# Editing a minibinder against a Hyphomicrobiales response regulator

The binder covered a helical surface of a Hyphomicrobiales response regulator, where hydrophobic side chains lay beside acidic ones and a strand ran along the edge. Structures and binding effects were all predicted from modelled interfaces, not measured.

Target sequence, possibly a single domain: MGSDIVVLVVEDDVFQRLLAVDLVEAAGFTALEAKSGDEALKVLENRADISILFTDVRMPGDTNGLQLARFVSERYPCVQIIIVSGDTSPTDTSMPLGSAFFAKPYRDEQITRTLNRFATLH

Starting binder, 68 residues in two helices: QKKREREEIRRAIERAKRRIELVEELIEELKQNDSEENKELYKRFKKLLKRLKKRYKIIQEIIKIAKQ

Backbone model:
């Protein structure tokens, strides 16, 4: 009966993705991976237990991380969203309400605190 | 059921082993490029590898003790 928080990590760069997965697992949560926005959408369609989306903004292809976050906020309103970006301004974006934004390089503690905060909302 | 639990443990061990192998491969790639970005990634991945290997050894020890 225990709740297991599942975090979908979306990052096209394998180095950054494995570091993000490590952060999620160090917080005590389960990490799933996606290499693109399109792959992330397929994972979301096949897993009803995803609680948190942890996505980079810049991804090659048709769906960037902000587009993904917006779609997820509308289609999966119970999913909490963390957005990270190597570029600058959170005010330059139409981020979903309630999402958290961090500029790279971020500190591990920033992500861990946010993961724990979002986990309590479930 | 014990059969399901043993299978879950086996799958977890296999995933841990594959991740260690992948991280080792990525560390070798980072050594071949001396950019400042790759030097920082190398340091982070070396720490990650140590942590993954430590966890893997602990899991194996627990399994050995449970079999006795």

Each round edited the best design so far and was compared with it.

## 1. p.Arg51Asn

Edited by p.Arg51Asn, the binder was predicted to bind about as strongly. Arg51, on its second helix, had formed a salt bridge with target Asp22, which the shorter, neutral asparagine only grazed. Binder Arg55 took up a bridge to Asp22, perhaps compensating. The edit was not kept.

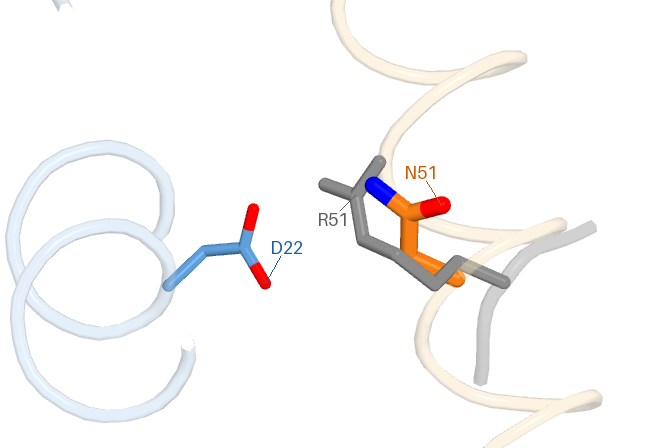
The p.Arg51Asn edit near target Asp22, with the old side chain gray, the new one orange and target residues blue. Here and below, any dashes link polar atoms that lie close in one sampled model; the description keeps to bonds found in a majority of the models.

## 2. p.Leu48Lys

With p.Leu48Lys in place, predicted engagement was far worse. The second-helix leucine had rested against target Asp22, but the lysine variant could not be placed reliably. Despite the nearby acid, this position probably needed a nonpolar side chain. Leu48 stayed.

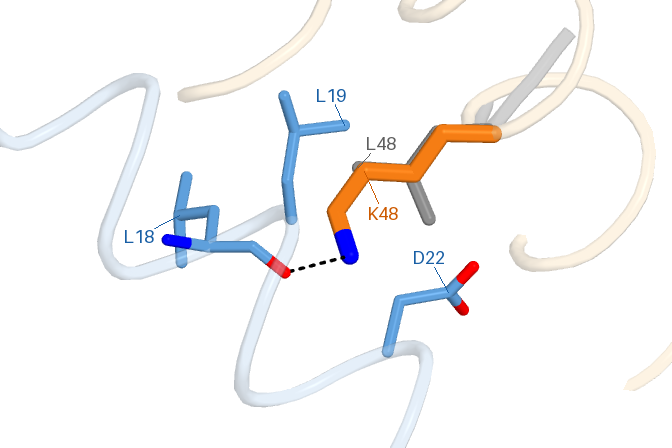
The p.Leu48Lys edit with target Leu18, Leu19 and Asp22.

## 3. p.Val23Ala and p.Leu52Lys

For p.Val23Ala with p.Leu52Lys, the takeaway was improved predicted binding. Binder position 23 only brushed target Leu18, before and after. Leu52 had made no lasting contact, whereas Lys52 lay against target Asp22 and formed salt bridges with it and Glu25.

Elsewhere, binder Leu41 left target Phe15, binder Arg15 met target Leu32, and binder Arg11 and Arg15 came near the like-charged target Arg47. The new bridges were a plausible benefit, though neither edit was isolated. Both were carried forward.

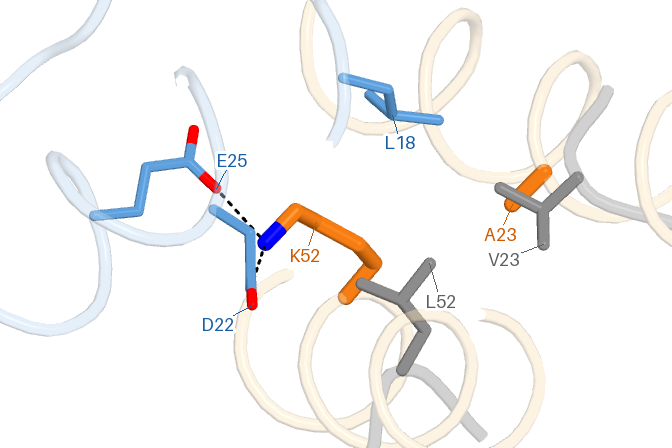
The p.Leu52Lys and p.Val23Ala edits with target Leu18, Asp22 and Glu25.

## 4. p.Leu26Val

After p.Leu26Val, the binder was expected to bind far less strongly. Leu26, on the first helix, had covered target Val14 and Phe15, and no dependable complex emerged with valine. Shorter and less suited to helices, valine may have left this hydrophobic patch unfilled. The edit was dropped.

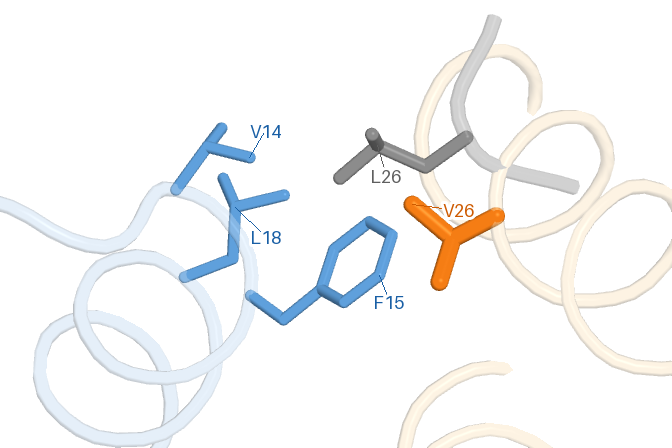
The p.Leu26Val edit with target Val14, Phe15 and Leu18.

## 5. p.Arg44Ala

With p.Arg44Ala, the target was predicted to be engaged better. The second-helix arginine had touched target Leu19 and formed a salt bridge with target Asp108, while alanine made no stable contact. Those losses did not explain the gain, but suggested the bridge was dispensable. Ala44 was kept.

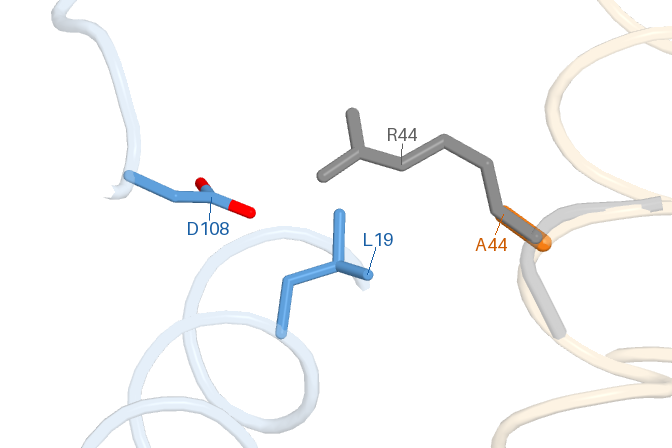
The p.Arg44Ala edit with target Leu19 and Asp108.

## 6. p.Phe45Ile

The takeaway for p.Phe45Ile was a steep deterioration in predicted binding. The binder's phenylalanine had spanned target Phe15, Leu18 and Leu19. Isoleucine lost Leu18, although binder Leu41 returned to Phe15. The broad ring probably filled this hollow better than a smaller, branched chain could, and Phe45 remained.

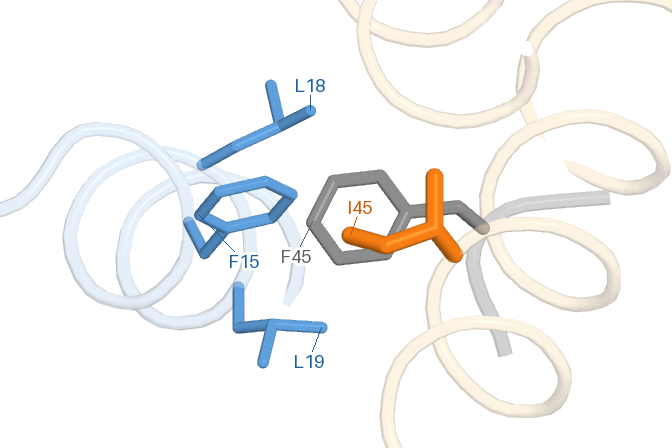
The p.Phe45Ile edit with target Phe15, Leu18 and Leu19.

## 7. p.Arg19Lys and p.Ile62Met

Given p.Arg19Lys and p.Ile62Met, the binder was predicted to bind far more weakly. First-helix Arg19 had lain against target Leu18, Val21 and Ala31, formed salt bridges with Glu25 and Glu33, and hydrogen-bonded to the Ala31 backbone. Binder Ile62 had no regular target contact.

The variant's placement was uncertain. Lysine keeps the charge but lacks arginine's broad hydrogen-bonding head, making it the likelier cause, though the edits were not separated. Neither was kept.

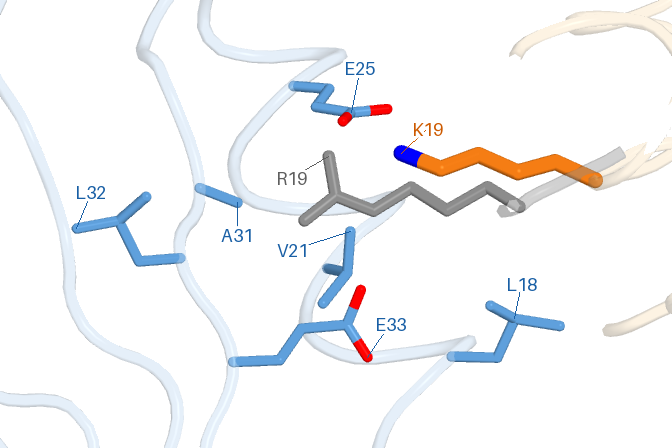
The p.Arg19Lys edit with target Leu18, Val21, Glu25, Ala31 and Glu33.

## 8. p.Arg55Tyr

With p.Arg55Tyr in place, modelled engagement was far worse. Arg55, on the second helix, had leaned on target Glu25 and paired with its charge. The tyrosine variant had no trustworthy binding position, possibly because a bulky, neutral ring could not replace that pairing. Arg55 stayed.

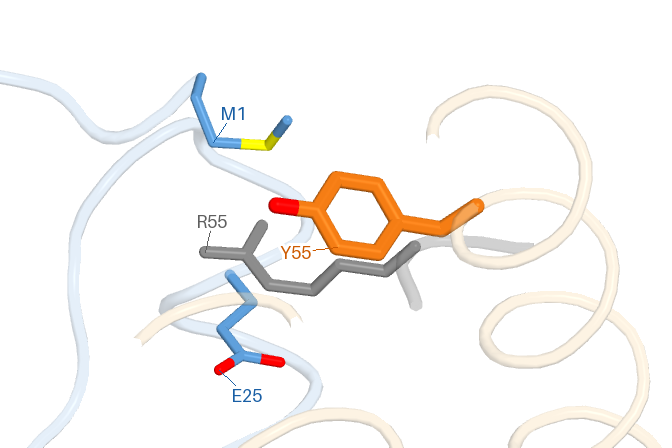
The p.Arg55Tyr edit with target Met1 and Glu25.

## 9. p.Glu29Ile and p.Leu48Val

For p.Glu29Ile with p.Leu48Val, predicted binding improved. Both residues at binder position 29 merely skimmed target Phe15. Leu48 had by now contacted target Leu18, Leu19 and Asp22, and valine retained Leu18 and Asp22 while staying nonpolar. The contacts offered no clear reason for the gain, and neither edit could take sole credit. Both were carried forward.

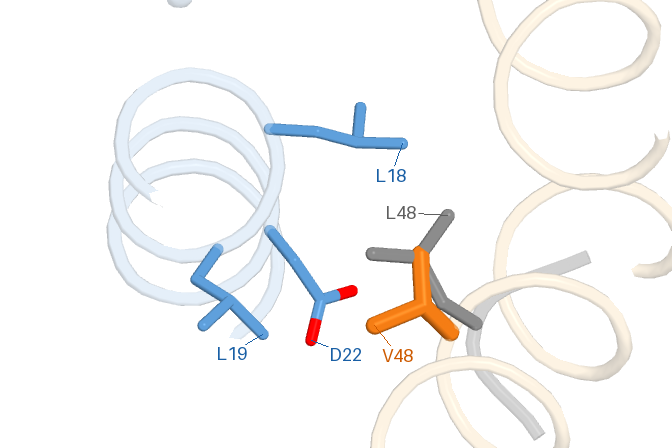
The p.Leu48Val edit with target Leu18, Leu19 and Asp22.

## 10. p.Ile29Lys and p.Lys52His

Edited by p.Ile29Lys and p.Lys52His, the binder was expected to bind far less strongly. Lys29 lost the faint contact with target Phe15. His52 exchanged the salt bridges to target Asp22 and Glu25 for a hydrogen bond to Glu25. Histidine is usually uncharged and probably suited these acids less well, but either edit could have contributed. Both were discarded.

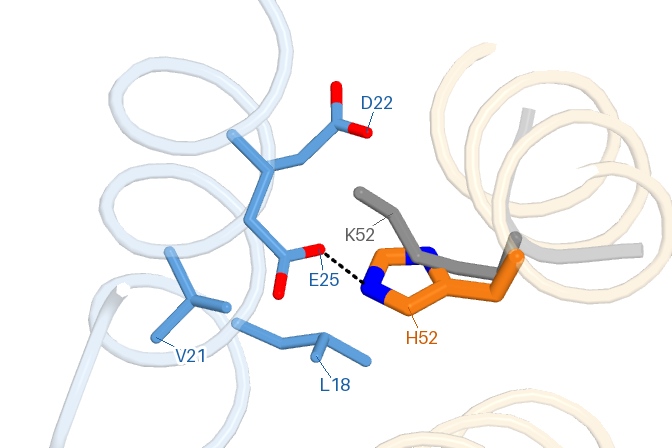
The p.Lys52His edit with target Leu18, Val21, Asp22 and Glu25.

## 11. p.Ile29Gln and p.Arg51Ala

With p.Ile29Gln and p.Arg51Ala, predicted engagement was far worse. Gln29 skimmed target Phe15 as isoleucine had, while Ala51 gave up the salt bridge to target Asp22. Losing that bridge had been tolerated in round 1, when Arg55 stepped in, so it could not simply be blamed. A more polar position 29 may also have mattered. Neither edit was kept.

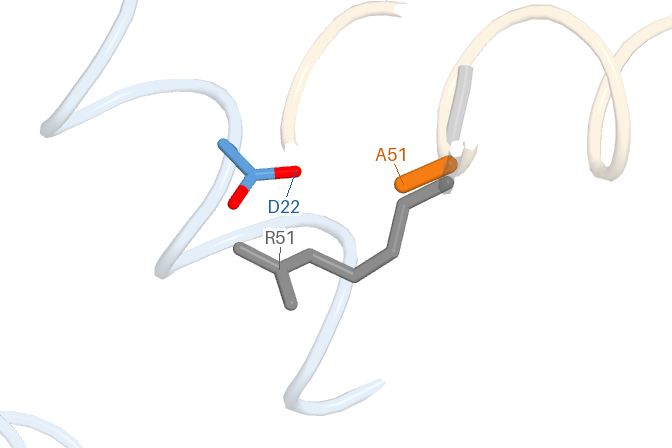
The p.Arg51Ala edit with target Asp22.

## 12. p.Ile13Ala

The takeaway for p.Ile13Ala was better predicted binding. Neither residue at this first-helix position had sustained contact with the target, so the interface did not explain the result. Alanine's preference for helices may have helped the binder's own fold. Ala13 was carried forward.

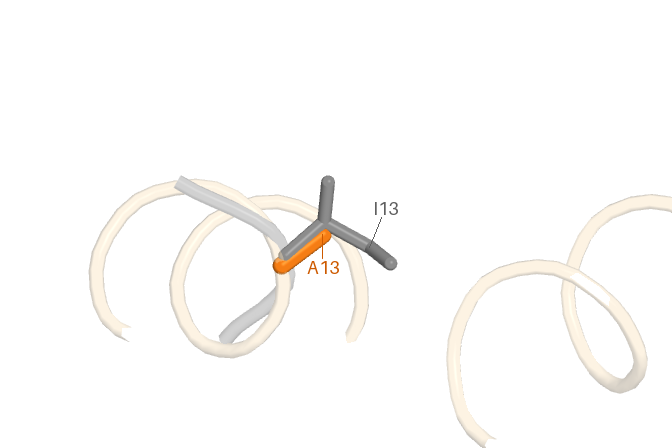
The p.Ile13Ala edit, with no target residue near enough to draw.

## 13. p.Lys52His

Edited by p.Lys52His alone, the binder was predicted to bind less strongly. Histidine still lay against target Asp22 and hydrogen-bonded to Glu25, but the salt bridges were gone, which argued for a positive charge here. The milder loss than in round 10 hinted that Lys29 had also been costly, although the background now included Ala13. Lys52 stayed.

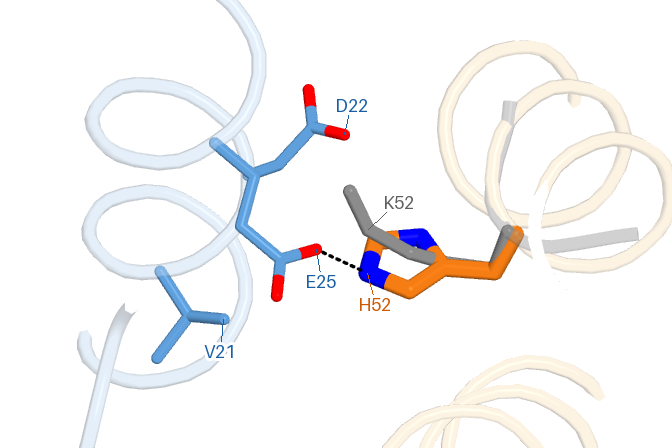
The p.Lys52His edit with target Val21, Asp22 and Glu25.

## 14. p.Glu8Asp and p.Arg55Ile

With p.Glu8Asp and p.Arg55Ile in place, modelled engagement was worse. The shorter Asp8, on the first helix, lost the salt bridge to target Arg47. Ile55 still touched target Glu25 but could not pair with its charge. Binder Arg51 gained packing against target Asp22 and Ala26, as did binder Lys52 against Glu25, apparently without compensating. Either lost bridge could have mattered, and both edits were dropped.

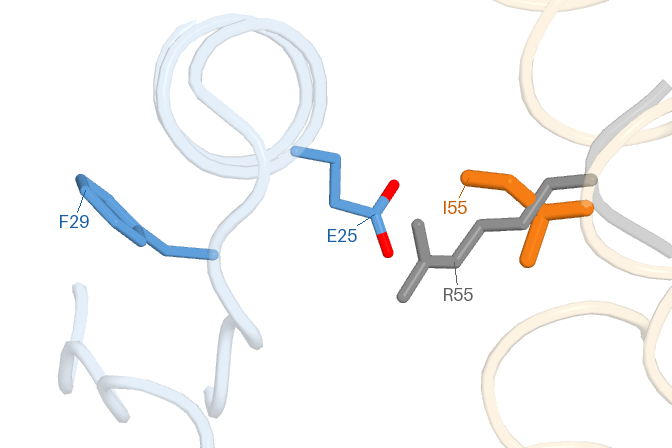
The p.Arg55Ile edit with target Glu25 and Phe29.

## 15. p.Ala12Lys

For p.Ala12Lys, predicted binding held about steady. The first-helix alanine had made no lasting contact, while lysine reached target Asp4 to form a salt bridge. Such a peripheral pairing, probably exposed to water, may be worth little. Ala12 was retained.

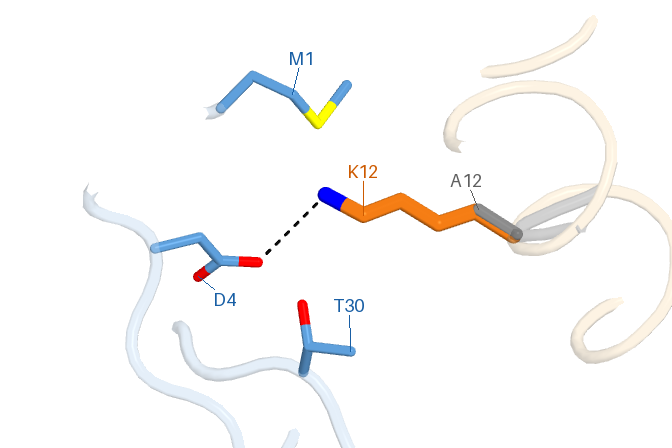
The p.Ala12Lys edit with target Met1, Asp4 and Thr30.

## 16. p.Ile58Ala

After p.Ile58Ala, the binder was expected to bind about as strongly. Neither residue at this second-helix position contacted the target consistently, in keeping with the neutral result. The edit was not kept.

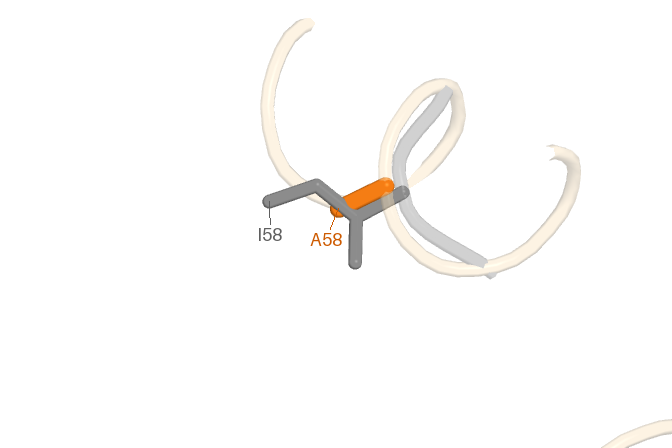
The p.Ile58Ala edit, with no target residue near enough to draw.

## The best design

The best design came from round 12 and carried p.Ile13Ala, p.Val23Ala, p.Glu29Ile, p.Arg44Ala, p.Leu48Val and p.Leu52Lys. It was predicted to bind far better than the start, with a confidently modelled interface.

Its sequence: QKKREREEIRRAAERAKRRIELAEELIEILKQNDSEENKELYKAFKKVLKRKKKRYKIIQEIIKIAKQ

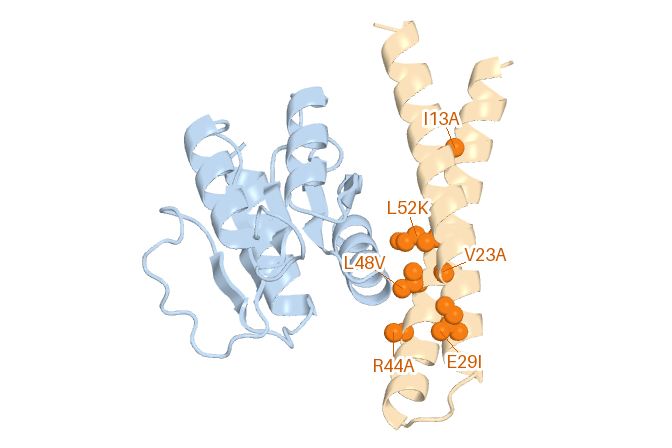
The whole complex, with the target pale blue, the binder pale orange and side chains that differ from the start as orange spheres.

## What the target wanted

The predictions favored hydrophobic cover over target Val14, Phe15, Leu18 and Leu19, supplied by binder Leu22, Leu26, Leu30, Phe45 and Val48. Leucine's reach at 26 and the ring at 45 seemed important, while position 48 accepted leucine or valine but fared badly with lysine.

They also favored long, positive side chains facing target Asp22, Glu25 and Glu33: Lys52, Arg55 and, on paired evidence, Arg19, which also reached the target's strand backbone. Support was less clear for binder Arg51, Ile29 and the bridge from Glu8 to target Arg47.

Alanine was preferred at binder positions 13 and 44, and bridges to target Asp4 or Asp108 brought no predicted advantage. The changes to avoid were shrinking binder Leu26 or Phe45, charging position 48, and neutralizing Lys52 or Arg55.